The target was a DUF4440 domain-containing protein.

Target sequence: MTDDERAIRNVVDTWLAASKTGDLDTVLGLMTDDVLFLTPGQAPFGKDAFSKMSGGIKDVHIDGTSDIQEVQVFGEIAYLRNALRIVVTMPDGKVARRSGQTLTILRKEADGKWRVVRDANLVMADNA

Starting nanobody, numbered sequentially along the chain: EVQLVESGGGLVQAGGSLRLSCVASGILSPNAVMAWYRQPPGNERDWVATIEGDSTSIADSVKGRFTVSRDNAKNTLYLQMNSLEPEDTATYYCWDVTRLIWGQGTLVTVSS

A model of the two together, with the target as the first chain:
């Protein structure tokens, strides 16, 4: 495993850990300023919209697991394919389950850190 | 592309009623977890109601006054709000929890 591949895998681990603790600043630091997220049913959205959608939702718990399927590095650009399982627990205890894969493009920025620049999220409802 | 569009908000006097609608542009799965949230001015989004199939839950603060339902033929989720109080003033959002898709919201203002 190369140093770049290890760093990219660490981005995923850091993202998941920060998300579980509500550490939005850490998550935002893992993405480029020009990041775009592609999600079914939504227009593409950027970093500012991500920040607004991630805050201000009371008593909802989102837990996820990640199983990285492949990491490919091409100089200062990489892609990552990840299998996710997401569980959303509502205040009344109802649970929405989602699973599927993401394809993520990362860029090694001038400070030497890998950041998410594009994220295509194909995670769907388990019963879809 | 799946979109959720809320409607039915407006200005109402305390004690009045409103019915909010949330129309999905795609077919809603019978097993989809759908929810209503509300955001009072300057506050976080508070949970109001959840529906999954025939199972419904209503937040304690509005229990007995609000009901949630869906009409599968119209691909529509409803929130019936009765005995409205000024504290119910908020932007009401429909949320497809299963797809993590929010509507754009509809404003409800309850005057005393």
């Amino acid at each position: 495993m190369t140093d770049d591949e290890r760093a990219i895998r660490n981005v995923v681990d850091t993202w998941l850990a920060a998300s579980k603790t509500g550490d939005l600043d850490t998550v935002l630091g893992l993405m480029t300023d020009d990041v775009l997220f592609l999600t079914p049913g939504q227009a593409p959205f950027g970093k500012d919209a991500f920040s607004k959608m991630s805050g201000g939702i009371k008593d909802v718990h989102i837990d996820g697991t990640s199983d990285i399927q492949e990491v490919q590095v091409f100089g200062e650009i990489a892609y990552l394919r990840n299998a996710l399982r997401i569980v959303v627990t509502m205040p009344d205890g109802k649970v929405a389950r989602r699973s599927g894969q993401t394809l993520t493009i990362l860029r090694k920025e001038a400070d030497g850190k890998w950041r998410v620049v594009r994220d295509a999220n194909l995670v769907m409802a388990d019963n879809a | 592309e799946v979109q959720l569009v809320e409607s039915g908000g407006g200005l109402v006097q305390a004690g009045g009623s409103l019915r909010l609608s949330c129309v999905a542009s795609g077919i809603l799965s019978p097993n989809a977890v759908m929810a209503w949230y509300r955001q009072p001015p300057g506050n976080e989004r508070d949970w109001v109601a959840t529906i999954e199939g025939d199972s419904t839950s209503i937040a304690d603060s509005v229990k007995g006054r609000f009901t949630v339902s869906r009409d599968n033929a119209k691909n529509t989720l409803y929130l019936q709000m009765n005995s409205l109080e000024p504290e119910d003033t908020a932007t009401y959002y429909c949320w497809d929890v299963t797809r993590l898709i929010w509507g754009q919201g509809t404003l409800v203002t309850v005057s005393s």

All structures and effects on binding described here came from computational prediction, not from laboratory measurement.

The first design combined L100E and I101K in CDR3 of the binder, where Leu100 had packed against target Arg98 and Ile101 against target Gln42. Binding of this variant was expected to be on par with that of the starting sequence. Glu100 kept the packing and added a salt bridge to target Arg98, while Lys101 hydrogen-bonded to the backbone of target Pro40. These polar bonds may only have repaid the cost of displacing water, and neither substitution was retained.

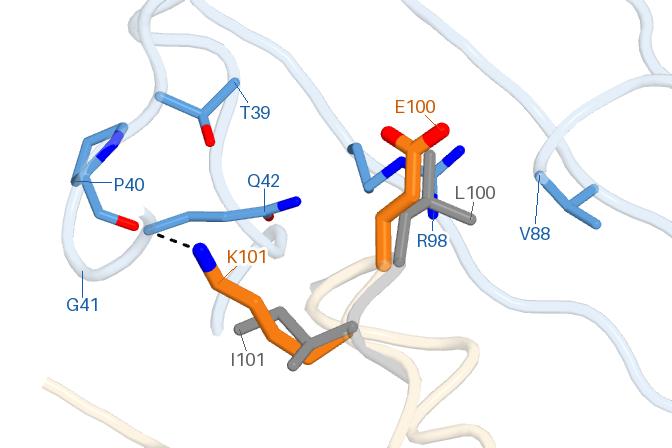
L100E and I101K near target Pro40, Gln42 and Arg98, with old side chains in gray, new ones in orange and target residues in blue. The close-ups each come from a single predicted structure, whose polar contacts are dashed; the discussion ignores those that don't recur across predictions.

V33L lengthened a CDR1 side chain that had rested on target Ala96. Compared with the parent sequence, it was predicted to enhance affinity. Leu33 reached target Lys94 as well as Ala96, although binder Val97 lost its own contact with Ala96. The extra carbon probably let the side chain cover more of this target strand, including the nonpolar stem of the lysine. This design became the parent sequence.

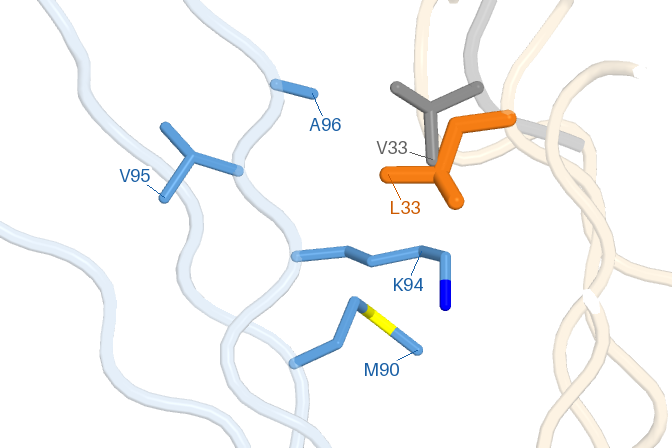
V33L beside target Met90, Lys94, Val95 and Ala96.

The next design paired E52D in CDR2 with V97I in CDR3. Glu52 had lain against target Lys94, and Val97 against target Val88 and Met90. Incorporating both was predicted to reduce affinity. The new residues kept the same partners, so the contacts did not explain the loss. A shorter acid or a bulkier hydrophobic group may have fitted less well, and both were discarded.

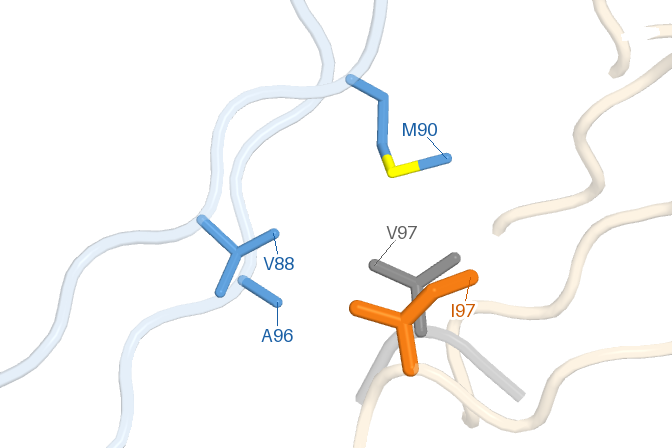
V97I next to target Val88, Met90 and Ala96.

I101L altered a CDR3 residue that only grazed target Gln42 in the parent sequence. In the model, it made no appreciable difference to binding. Leu101 packed against target Gln42, and binder Leu33 gained contact with target Val95. A leucine resting on a polar loop residue probably offered little hydrophobic benefit, and Ile101 was kept.

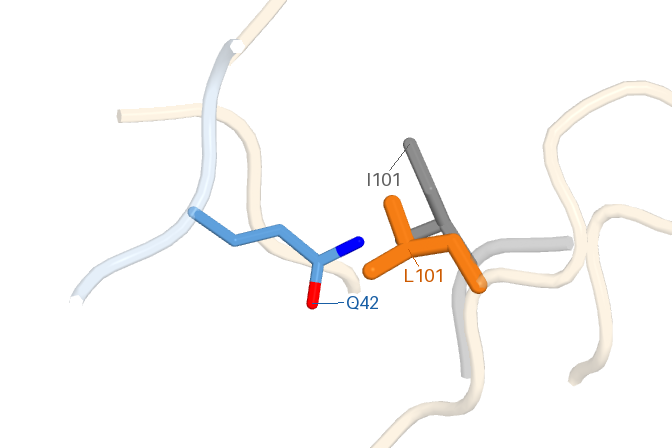
I101L and target Gln42.

T98S and R99N were introduced together in CDR3. Binder Thr98 had formed a backbone hydrogen bond with target Arg98, which binder Arg99 touched only lightly. The predicted effect was to strengthen binding. Ser98 preserved the hydrogen bond, Asn99 brushed target Arg98 and Ala125, and binder Leu33 gained contact with target Val95. Removing a positive charge near the target arginine, or a branched side chain from the loop, may have helped, but the two were not separated. Both entered the parent sequence.

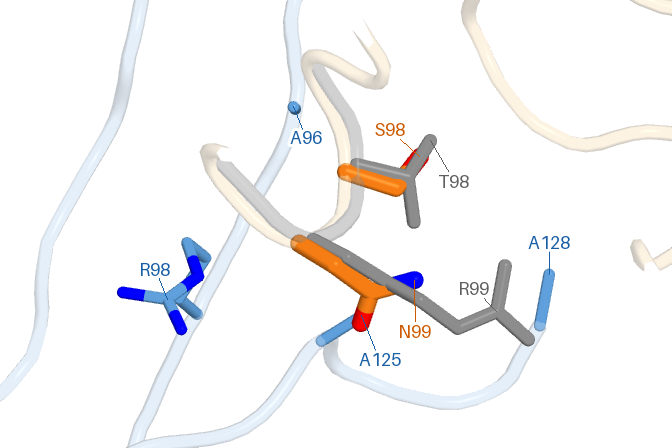
T98S and R99N with target Ala96, Arg98 and Ala125.

Another design combined T50K in CDR2 with L100Q. Thr50 had sat against target Asp92 and Lys94, and Leu100 against target Arg98. Predicted binding was far worse than that of the parent sequence, and the nanobody could not be placed reliably on the target. Since position 100 had accepted glutamate, suspicion fell mainly on Lys50, which might have crowded the site or repelled target Lys94. Neither substitution was kept.

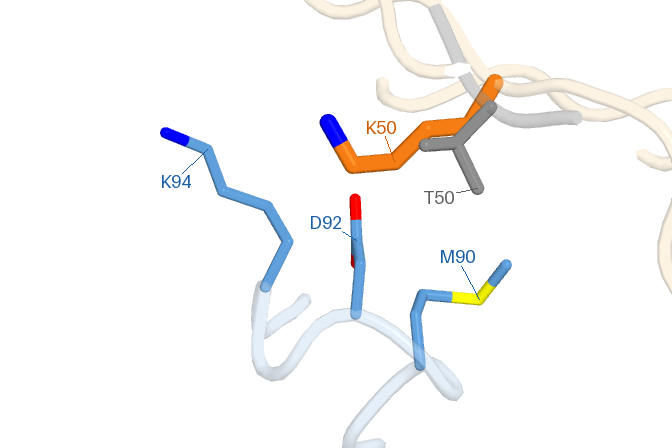
T50K near target Met90, Asp92 and Lys94.

V97W and S98V changed adjacent CDR3 residues. Val97 had contacted target Val88 and Met90, while Ser98 made the backbone hydrogen bond to target Arg98. This variant was expected to bind much more weakly than the parent sequence, and no dependable binding arrangement emerged. Tryptophan may have been too large for the space that valine filled, although an effect of Val98 could not be excluded. The pair was dropped.

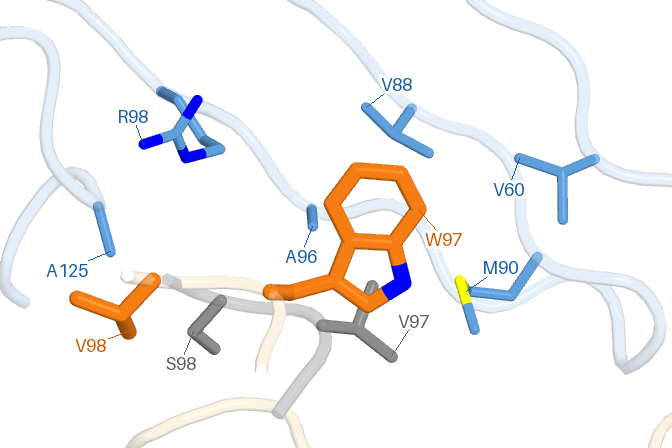
V97W and S98V among target Val88, Met90, Ala96 and Arg98.

L100M alone replaced the binder leucine lying against target Arg98. Relative to the parent sequence, it was predicted to preserve affinity. Met100 packed on the same arginine, suggesting that either side chain could cover its aliphatic stem. The parent sequence was left unchanged.

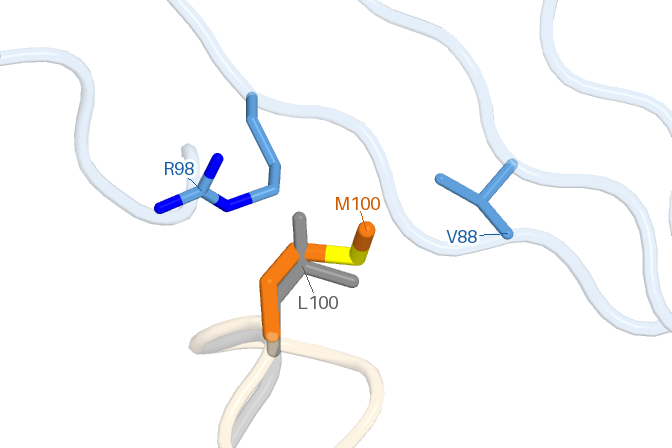
L100M with target Val88 and Arg98.

The reversion L33V was combined with W95D in CDR3. Leu33 had spanned target Lys94, Val95 and Ala96, and Trp95 had packed against target Val60 and Met90. Incorporating the pair lowered the predicted affinity. Val33 reached only target Ala96, and Asp95 made no persistent contact. In the binder framework, Glu44 lost its packing on target Gly56 and Lys58, and Arg45 lost its backbone hydrogen bond to Gly56. New contacts of binder Val97 with target Ala96 and binder Trp102 with target Met53 evidently did not compensate. Reduced hydrophobic coverage at both substituted positions was the likely cause, and the design was set aside.

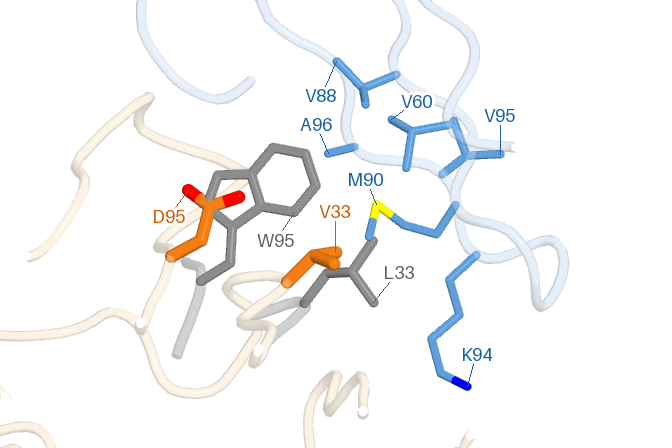
L33V and W95D with target Val60, Met90, Lys94, Val95 and Ala96.

S57G removed a CDR2 side chain at a position that had hydrogen-bonded to target Asp92 and Lys94. According to the prediction, binding was essentially unaffected. Gly57 made only marginal contact with either residue, so the lost bonds probably contributed little beyond what water could supply. Ser57 remained in the parent sequence.

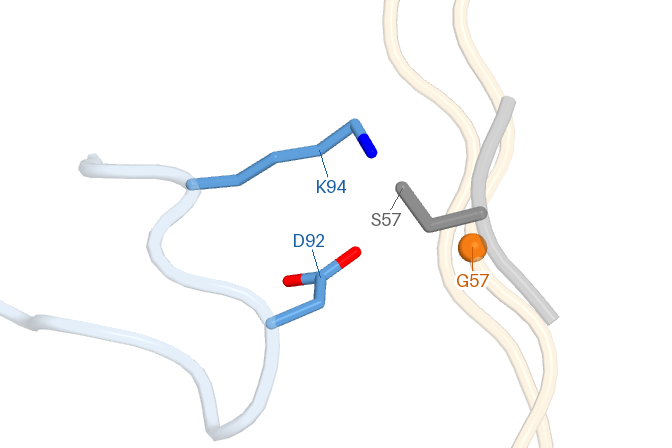
S57G beside target Asp92 and Lys94.

W95M and V97W together moved the tryptophan along CDR3. Binder Trp95 and Val97 had both touched target Met90, with the former also on Val60 and the latter on Val88. The computed effect was to weaken binding sharply, leaving no trustworthy model of the complex. This second failure with Trp97 was consistent with limited room at that position, though losing the aromatic ring at 95 may also have mattered. Neither was carried forward.

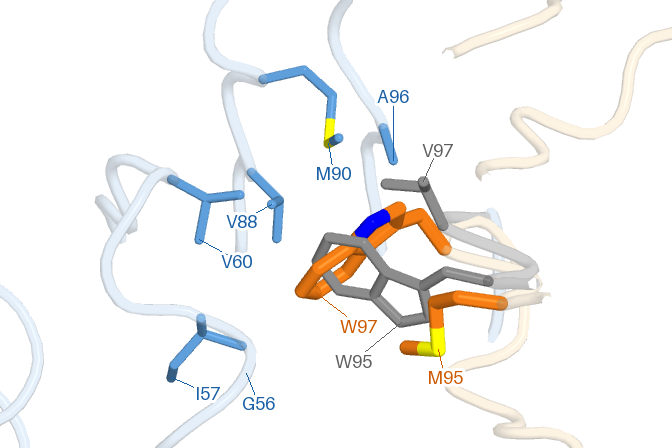
W95M and V97W among target Ile57, Val60, Val88 and Met90.

N99W enlarged a CDR3 residue that had only skimmed target Arg98 and Ala125. Modelled binding was worse than that of the parent sequence. Trp99 packed against target Met124 and Ala125, and binder Val97 regained target Ala96, so the added contacts gave no explanation for the decline. The large ring may have strained the loop, and Asn99 was retained.

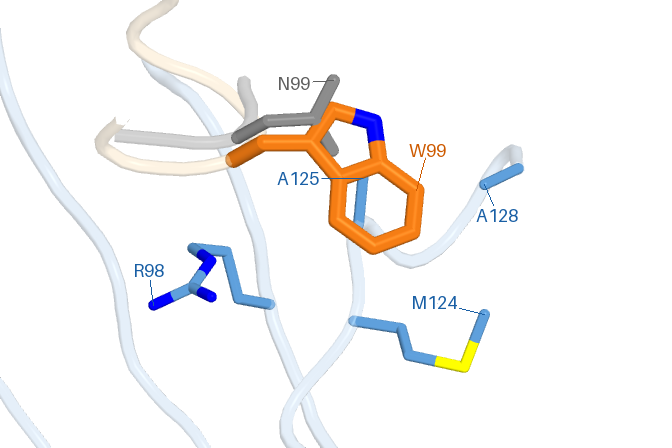
N99W near target Arg98, Met124 and Ala125.

L33R was paired with T56V in CDR2. Leu33 had covered target Lys94 through Ala96, whereas Thr56 made only slight contact with Lys94. Binding of this variant was expected to be far weaker than that of the parent sequence, and its position on the target was uncertain. Arg33 was the more plausible cause, since it would bring a positive charge to a largely nonpolar patch beside a target lysine, but it was not examined alone. Both substitutions were rejected.

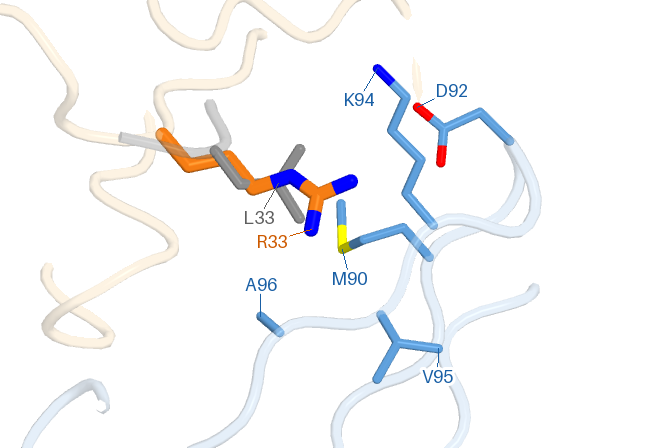
L33R with target Met90, Lys94, Val95 and Ala96.

T50K was then combined with V97Y, replacing the binder threonine on target Asp92 and Lys94 and the binder valine on target Val88 and Met90. Compared with the parent sequence, the pair was predicted to reduce affinity severely, and it yielded no credible docked structure. Every design with Lys50 or an aromatic residue at 97 had behaved this way, so either substitution might have sufficed. Neither was adopted.

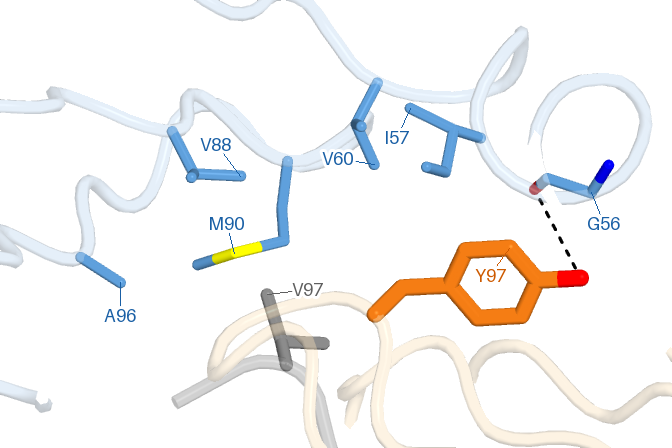
V97Y among target Val60, Val88, Met90 and Ala96.

T56W and L100I altered a binder threonine at the fringe of target Lys94 and the binder leucine on target Arg98. Incorporating them was not predicted to alter affinity appreciably. Trp56 still scarcely reached the lysine, and Ile100 packed on the arginine as before. Position 56 probably faced mostly solvent, leaving room for a large ring. The parent sequence stayed the same.

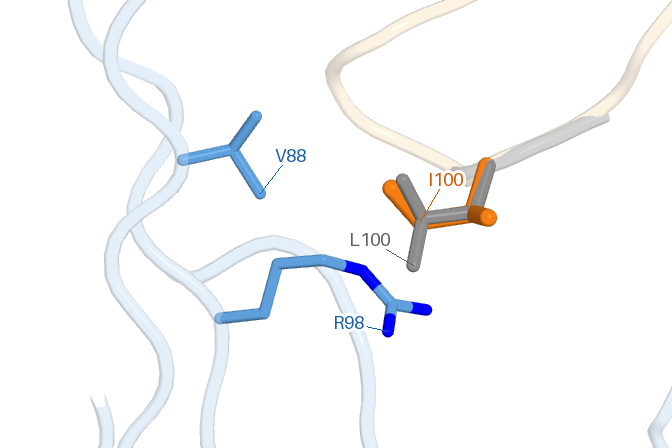
L100I beside target Val88 and Arg98.

L28S in CDR1 was introduced with L100M. Leu28 had no stable contact with the target, while Leu100 lay against target Arg98. In the model, the combination improved binding. Ser28 also made no steady contact and Met100 kept the arginine packing, but binder Val2 now packed against target Gly41 and formed a backbone-to-backbone hydrogen bond with it. Because L100M alone had been neutral in the same parent sequence, the gain pointed to L28S or to the pairing. The smaller residue may have allowed the nearby N terminus to settle onto the target. This design became the parent sequence.

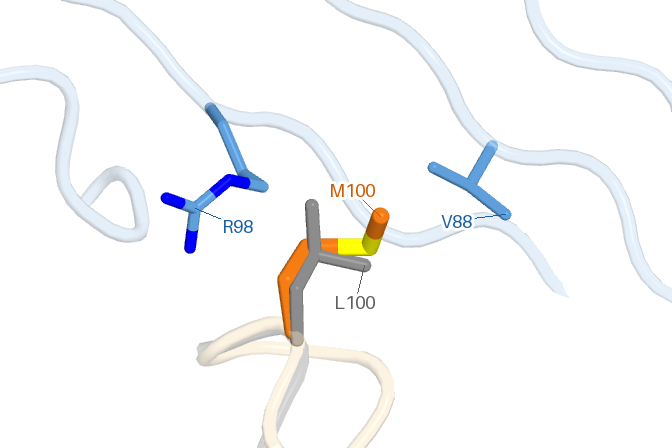
L100M against target Val88 and Arg98.

S55D and S57Q replaced CDR2 serines that had both hydrogen-bonded to target Lys94, with Ser57 also bonding to target Asp92. The predicted effect was to leave binding about as it was. Asp55 packed against the lysine and formed a salt bridge with it, whereas Gln57 packed on Asp92 without the earlier hydrogen bonds. One set of exposed polar interactions had probably been exchanged for another of similar value, and the serines were kept.

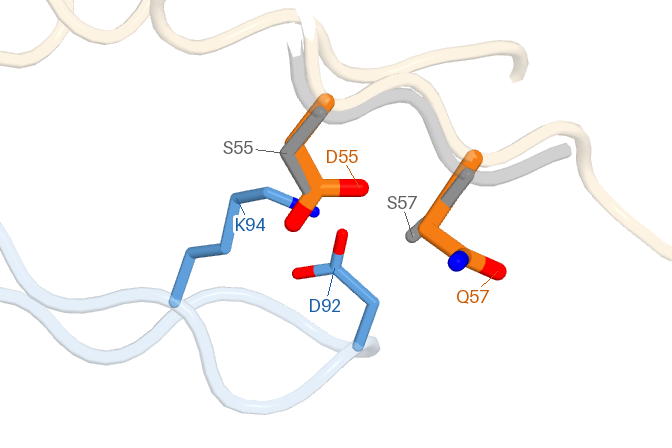
S55D and S57Q with target Asp92 and Lys94.

The best design overall carried L28S, V33L, T98S, R99N and L100M. It had a confidently modelled interface and was predicted to bind far better than the starting nanobody.

Final sequence: EVQLVESGGGLVQAGGSLRLSCVASGISSPNALMAWYRQPPGNERDWVATIEGDSTSIADSVKGRFTVSRDNAKNTLYLQMNSLEPEDTATYYCWDVSNMIWGQGTLVTVSS

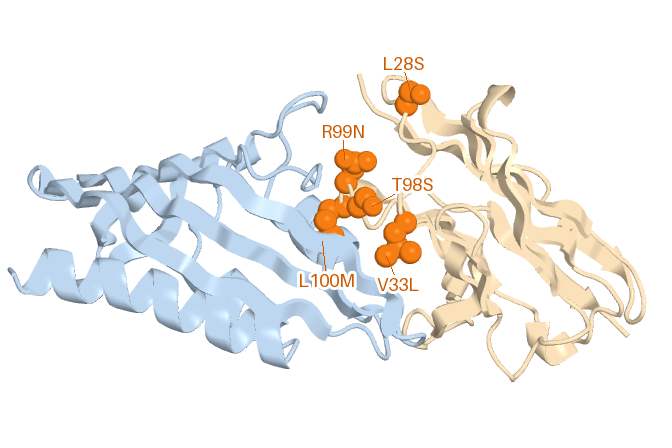
The final complex, with the target in pale blue, the binder in pale orange and side chains that differ from the start as orange spheres.

Taken together, the predictions favored hydrophobic side chains of suitable size around target Met90: binder Leu33 along Lys94 to Ala96, Trp95 against Val60, and a compact Val97 against Val88. Binder framework residues, which were never varied, completed this surface. Tyr37 and Trp102 packed on target Ile57, Trp47 on target Pro91 and Asp92, and Arg45 paired its backbone with target Gly56 and Lys58, while Asp46 formed a salt bridge to that lysine.

Near target Arg98, the predictions favored Ser98 and Asn99 as a pair and accepted leucine, methionine, isoleucine or glutamate at binder position 100. Ser28 accompanied a useful-looking backbone contact between binder Val2 and target Gly41. Binder positions 55 to 57 and 101 were tolerant, and added salt bridges brought no evident predicted gain. The predictions disfavored tryptophan at 99, as well as designs with aromatic residues at 97, positive charges at 33 or 50, loss of Trp95, or E52D with V97I, although all but the first were seen only alongside another substitution.